Scientist: How does a binder cover a greasy, helical patch that also holds charged side chains and a free chain end? That is the problem at this site on the FRIGIDA-like protein.

The target: MYLFYFLNGLINCEMFNFVKHLINRKQIVAAVRFSCAYNLDDKDHLVDMLREHVQNVKLICESSCKKTNSIEIKDKARDQEIASLGTVLQCISDNNLESTGQLHKEIDYRILELKAHKGN

The starting minibinder, 94 residues long: NSEKEEEKELQKEIEKKLVKIVKRILKKVNIVFKKDFKIIRKLKKNGKKNKKKIKKIKKEMKKTKKQFKKFIQKIIKKHPSLKKELEEIFKNLQ

Computed backbone of the complex, before any changes:
Amino acid sequence: MYLFYFLNGLINCEMFNFVKHLINRKQIVAAVRFSCAYNLDDKDHLVDMLREHVQNVKLICESSCKKTNSIEIKDKARDQEIASLGTVLQCISDNNLESTGQLHKEIDYRILELKAHKGN
Amino acid sequence: NSEKEEEKELQKEIEKKLVKIVKRILKKVNIVFKKDFKIIRKLKKNGKKNKKKIKKIKKEMKKTKKQFKKFIQKIIKKHPSLKKELEEIFKNLQ
């Protein structure tokens, strides 16, 4: 009995510490995937982490676009955000993270918006 | 592709960390098992009076080994490339 709880406690401590390490390195999608694989967090919190990540990659792209008039540099930033959003969609799909699909729809609209702005 | 290479690098980092986690857990479990074996040796010196206590300790150790094996198998299922290394680590369990 006591050894059973001991081992579970050791495993959980090590796994949570690694998730924290991934988050500190801004590897948000990897942290969410790892948490799903080992059942370390609830789905609502994991979706919130992904939503924050989506907002952050959007801000990075918008900042990059404001700093230049170069269409090539802007489109590179837009392509980078599209790629990042794709990894989030795959993570949501692979792990059945969303019952409502609200974040998925928000990401779809953002990808369409980015593609529409290419070349400008 | 640089994106595929970054993903491969992250995958290798995760696998390397998982091996370190398993090794650290094994070390701590072996410390506890060493103490359990010491207790069992003392109980055997007191003869037949302690057979039930010895059986209980051995049962808990067996349950813990089984649980640790299940954890390792879960990692191997998700990371087949680690199978040989993790199975070798598990053999070092007391």

Colleague: The structures and binding effects here are all computed, so they are plausible estimates rather than measurements. The binder's first two helices lay Ile14, Leu18, Ile25 and Phe71 against a surface that includes target Ile11, Met15, Phe18 and Phe34. Binder Glu13 and Arg24 form salt bridges with target Arg25 and Glu14, respectively.

Scientist: What do the binder substitutions Glu13Trp, Gln67Leu and Lys74Val do in the first round?

Colleague: The design ranks about the same. Trp13 trades the salt bridge and a hydrogen bond to target His21 for packing against target Phe18, His21, Leu22 and Arg25. Leu67 loses a hydrogen bond to target Asn8, while Val74 still meets target Tyr38. Added packing may offset the lost polar bonds.

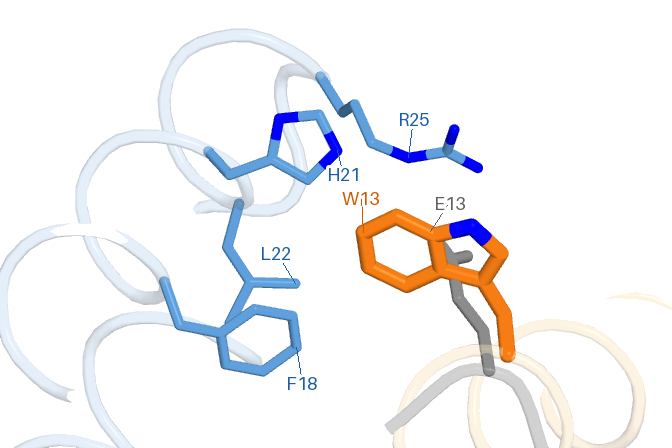
Glu13Trp beside target Phe18, His21, Leu22 and Arg25, with the old side chain gray, the new one orange and target residues blue. The close-ups each come from a single predicted structure, whose polar contacts are dashed; a bond that most other predictions lack is treated as absent in the text.

Scientist: And Phe71Leu alone?

Colleague: It ranks worse. The ring spans target Ile11 and Met15, whereas leucine reaches only Ile11, so being hydrophobic is apparently not enough.

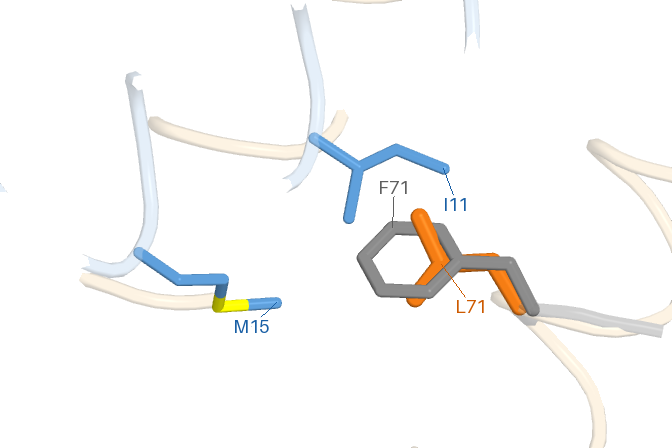
Phe71Leu with target Ile11 and Met15.

Scientist: What about Glu13Pro, Val29Leu and Val32Ile?

Colleague: They come out far behind in the prediction. Pro13 gives up target His21 and Arg25, and Ile32 loses target Phe6, although Leu29 settles against target Leu7. Proline may distort the helix, but its share of the loss isn't isolated.

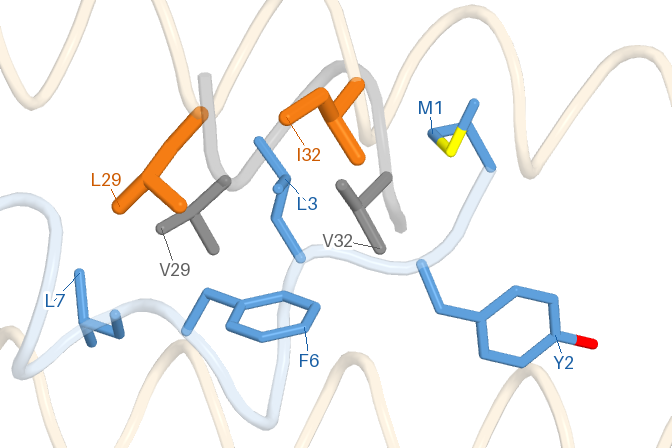
Val32Ile and Val29Leu near target Leu3, Phe6 and Leu7.

Scientist: How does Glu60Asp fare?

Colleague: Its ranking is essentially unchanged. Glu60 hydrogen-bonds to the backbone of target Met1, while the shorter aspartate simply rests against that residue.

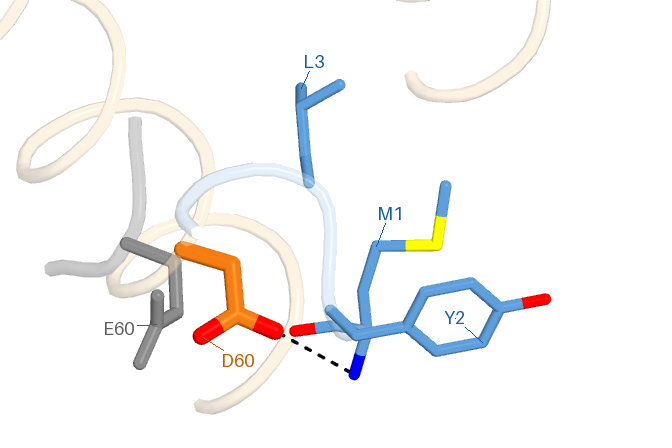
Glu60Asp with target Met1, Tyr2 and Leu3.

Scientist: And Phe71Asp?

Colleague: That is a large predicted loss. Like leucine, aspartate keeps target Ile11 and loses Met15, but it probably also pays for burying a charge. Other contacts go too, including binder Thr64 with target Leu7.

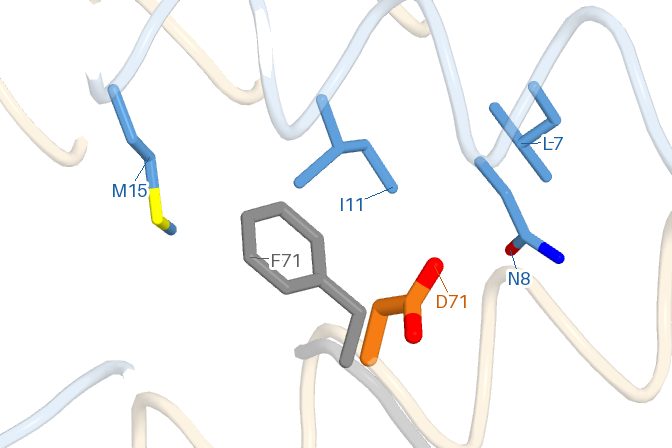
Phe71Asp among target Leu7, Asn8, Ile11 and Met15.

Scientist: What happens with Glu13Asn, Asp36Glu and Gln67Met?

Colleague: They come out level with the start. Asn13 lets go of target His21 and Arg25, and Met67 touches target Asn8 without the hydrogen bond. Glu36 may compensate by hydrogen-bonding to target Tyr2 and leaning on Leu3.

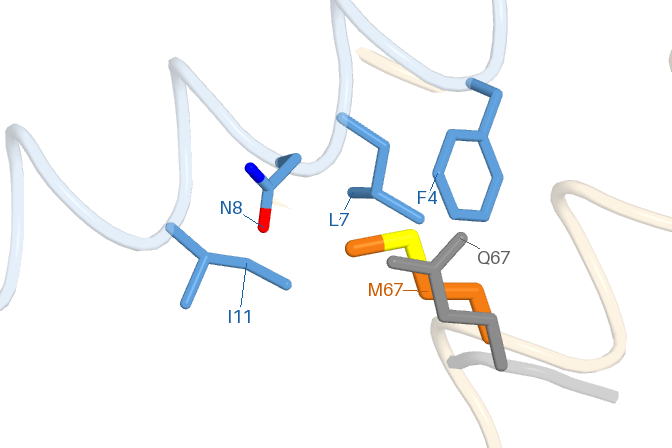
Gln67Met with target Phe4, Leu7, Asn8 and Ile11.

Scientist: And Asn1Pro, Gln67Arg and Lys78His?

Colleague: The prediction hardly moves. Position 1 stays off the interface, and Arg67 does what glutamine does, lying along target Phe4 and Leu7 and hydrogen-bonding to Asn8. His78 keeps target Ala37 but loses Tyr38.

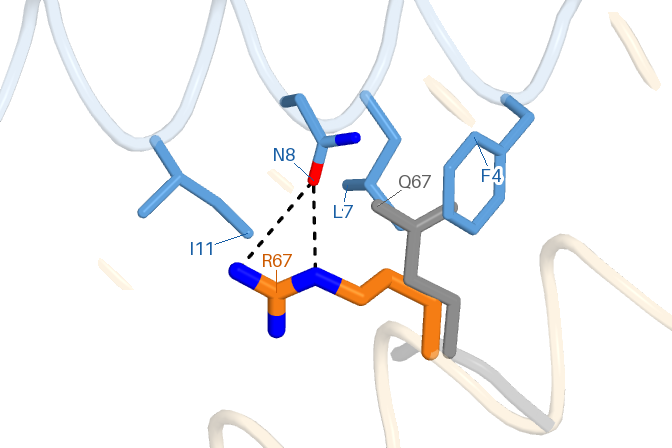
Gln67Arg with target Phe4, Leu7, Asn8 and Ile11.

Scientist: What about Asp36Ala, Glu60Asp and Gln67Arg together?

Colleague: This ranks better and becomes the best design so far, so all three carry forward. Where Glu60 bonds to the backbone of target Met1, Asp60 now bonds to that of Tyr2, Leu3 and Phe4. A helix's first turn has unpaired NH groups, which suit a carboxylate. Binder Thr64 also gains a backbone bond to target Phe4, Arg67 keeps glutamine's partners, and position 36 still only grazes target Leu3.

Glu60Asp alone is neutral, so the credit belongs to the combination. Perhaps removing the negative charge at 36 helps Asp60 settle.

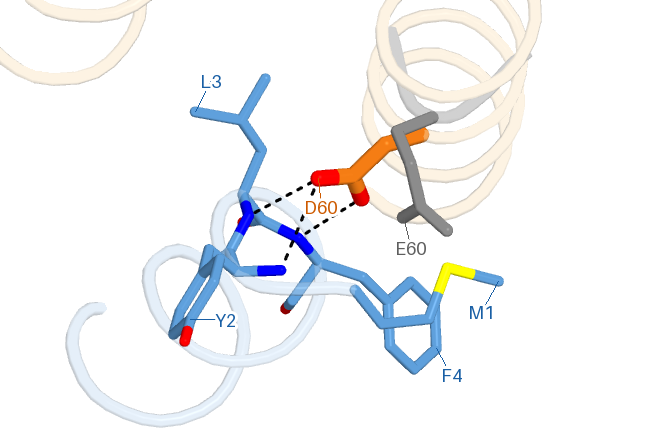
Glu60Asp with target Met1, Tyr2, Leu3 and Phe4.

Scientist: What does Glu88Ser do to that design?

Colleague: It ranks much the same. Neither side chain at this spot on the binder's third helix has a lasting contact with the target.

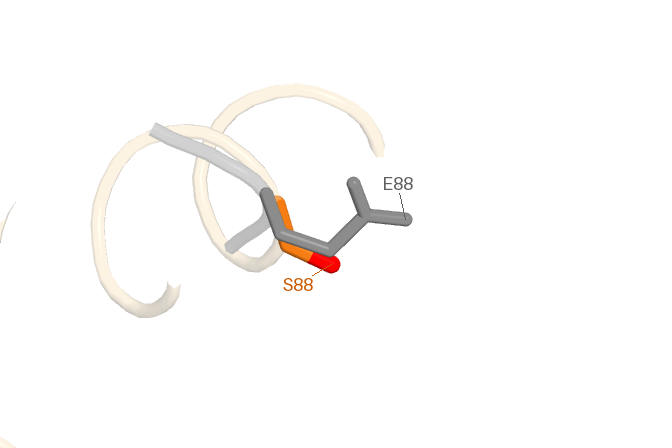
Glu88Ser, with no target residue near enough to draw.

Scientist: And a round with Leu10Ala, Lys28Tyr and Asp60Leu?

Colleague: The predicted loss is large. Ala10 no longer reaches target Gln27 and Ala30, and the Leu60 side chain cannot accept the backbone hydrogen bonds. Tyr28, like lysine, lies against target Leu10. The losses at 10 and 60 could both contribute.

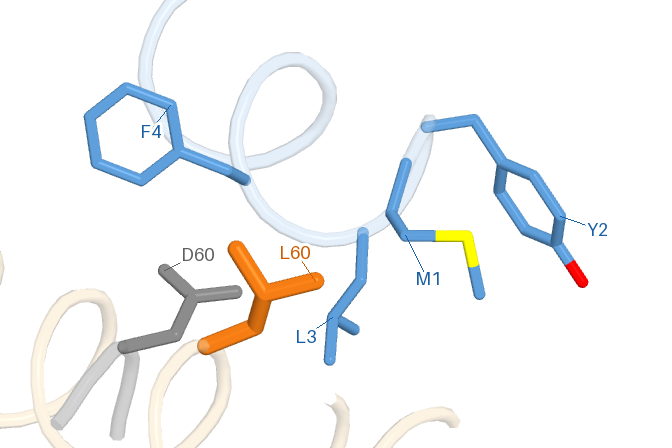
Asp60Leu with target Met1, Tyr2, Leu3 and Phe4.

Scientist: How about Glu13Arg, Asp60Asn and Phe71Leu?

Colleague: They rank far worse. Arg13 replaces the salt bridge with a positive charge close to target Arg25. Asn60 bonds to the target backbone only at Met1, and Leu71 again misses target Met15. Each is a plausible cost, though only Phe71Leu also falls behind in a round of its own.

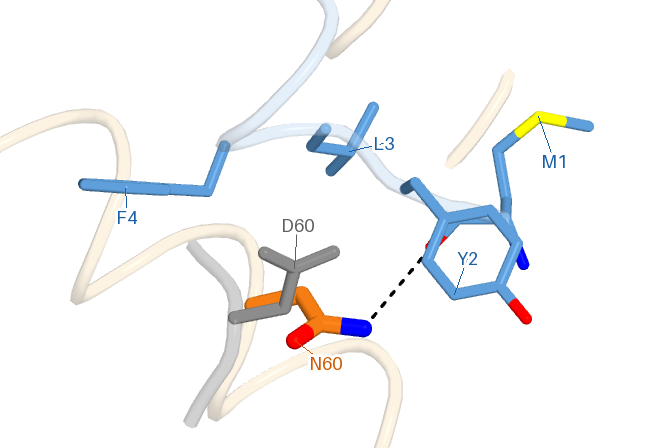
Asp60Asn with target Met1, Tyr2, Leu3 and Phe4.

Scientist: And Thr64Trp?

Colleague: It comes out behind in the prediction. Tryptophan keeps target Leu7 and reaches Ile11, but gives up target Leu3 and the backbone bond to Phe4. Binder Phe33 loses target Leu3 as well, suggesting that the bulk disturbs the surrounding fit.

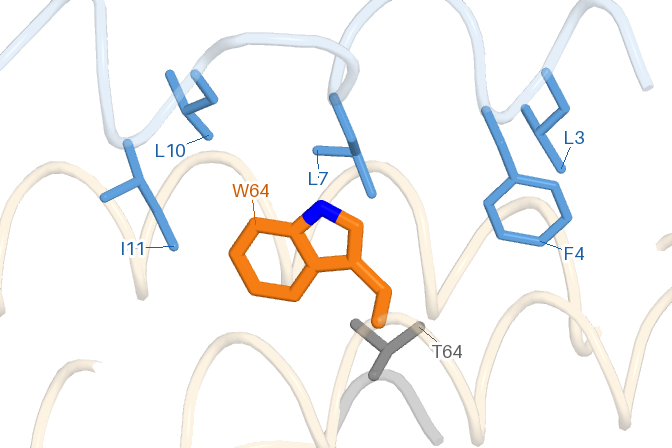
Thr64Trp among target Leu3, Phe4, Leu7, Leu10 and Ile11.

Scientist: What does Lys63Ala do?

Colleague: It roughly ties with the best design so far. Lysine lies against target Met1 and Phe4, while alanine only brushes Phe4, so that packing seems dispensable.

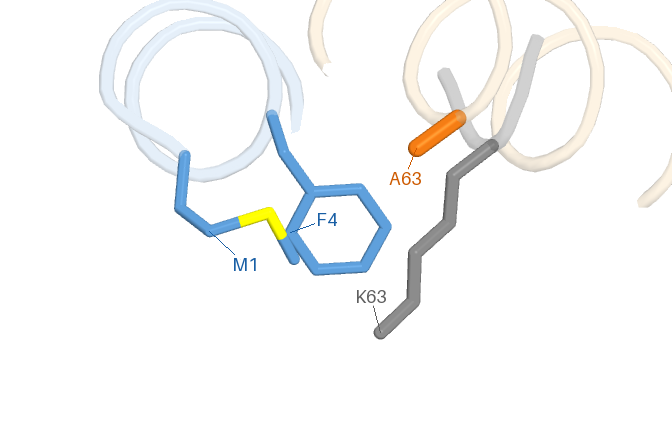
Lys63Ala with target Met1 and Phe4.

Scientist: And Phe33Pro, Asp60Glu and Lys63Gln?

Colleague: Together they bring a predicted loss. Pro33 drops target Leu3 and may strain its own helix. Glu60 keeps backbone bonds to target Tyr2 and Leu3 but not Phe4. Gln63 merely skims target Phe4, but so does the tolerated alanine, which points toward the other two substitutions.

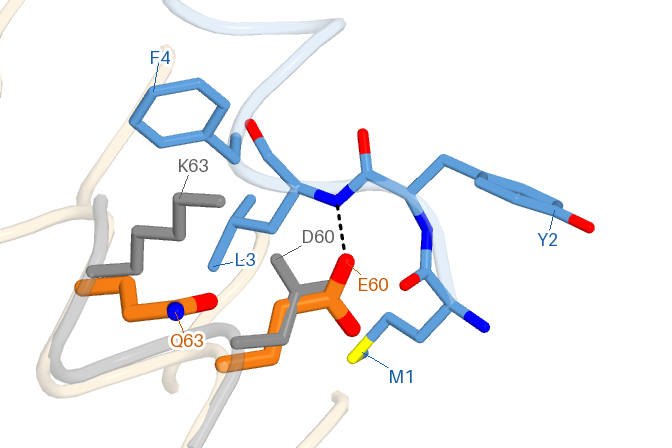
Asp60Glu and Lys63Gln with target Met1, Tyr2, Leu3 and Phe4.

Scientist: What about Lys17Gly?

Colleague: It comes out ahead in the prediction and is kept. Lysine rests on target Phe18, which glycine scarcely touches. Meanwhile binder Ile21 gains target Met15, Glu13 packs against target Arg25, and binder Phe68 loses target Leu7. Removing the side chain may let the helix sit closer, but glycine usually destabilizes helices, and the contacts don't fully explain the gain.

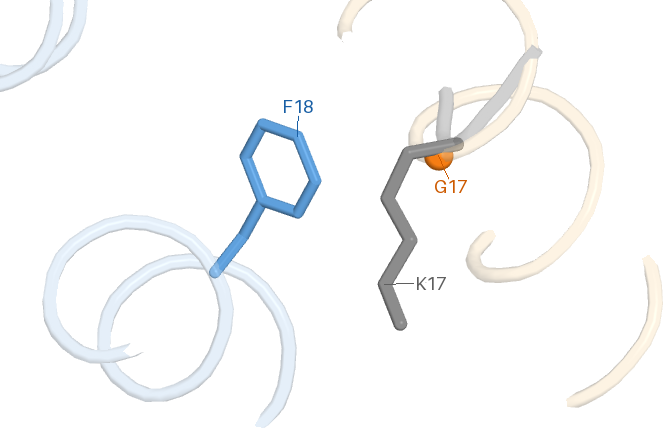
Lys17Gly beside target Phe18.

Scientist: And Glu5Ile, Met61Ile and Lys84Glu?

Colleague: They leave the ranking about where it is and aren't kept. Positions 5 and 84 have no lasting target contact before or after. Ile61 loses most of methionine's contact with target Leu3, while binder Phe68 regains target Leu7.

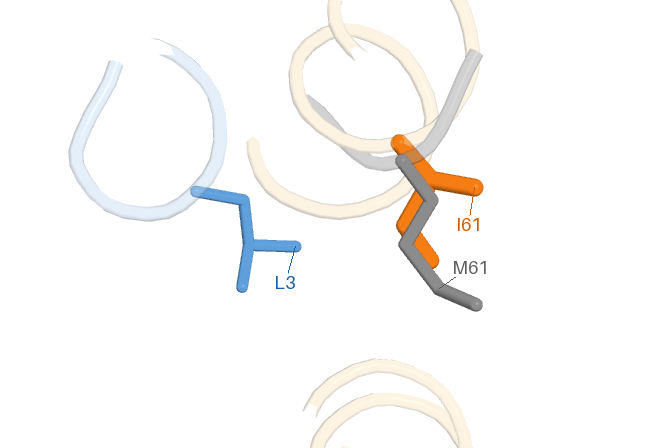
Met61Ile beside target Leu3.

Scientist: Which design is best overall?

Colleague: The one carrying Lys17Gly, Asp36Ala, Glu60Asp and Gln67Arg. It ranks far better than the start, and its interface is predicted with confidence.

Its sequence: NSEKEEEKELQKEIEKGLVKIVKRILKKVNIVFKKAFKIIRKLKKNGKKNKKKIKKIKKDMKKTKKRFKKFIQKIIKKHPSLKKELEEIFKNLQ

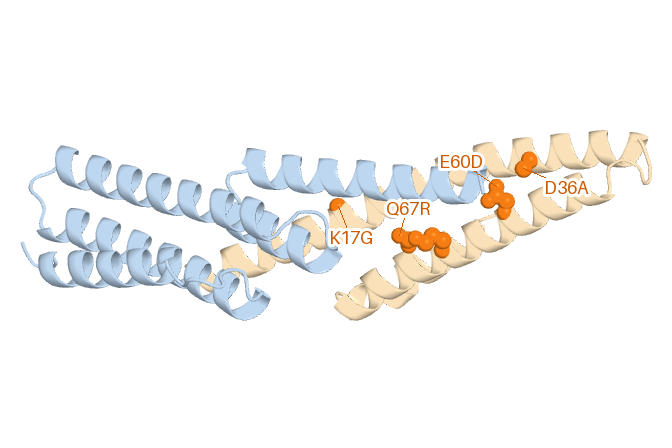
The final complex, with the target pale blue, the binder pale orange and side chains that differ from the start as orange spheres.

Scientist: So what does this target want from a binder?

Colleague: The predictions favor a hydrophobic face with a side chain at binder position 71 large enough to span target Ile11 and Met15, as phenylalanine does. Binder Leu10, Ile14, Leu18, Ile21, Ile25, Val32 and Phe33 extend that face, though none is varied alone.

At the target's N-terminus, they favor Asp60 bonding to the backbone, in company with Ala36 and Arg67, and a small, polar Thr64. Opposite target Phe18, they prefer glycine to lysine at 17. Binder Glu13 and Arg24 supply complementary charges, although Glu13 is replaceable in some combinations, and positions 63 and 67 tolerate variety.

They disfavor a smaller or acidic residue at 71 and tryptophan's bulk at 64. With less certainty, since these come in combinations, they also argue against prolines in the first helix, trimming Leu10, a positive charge facing target Arg25, and removing the carboxylate at 60.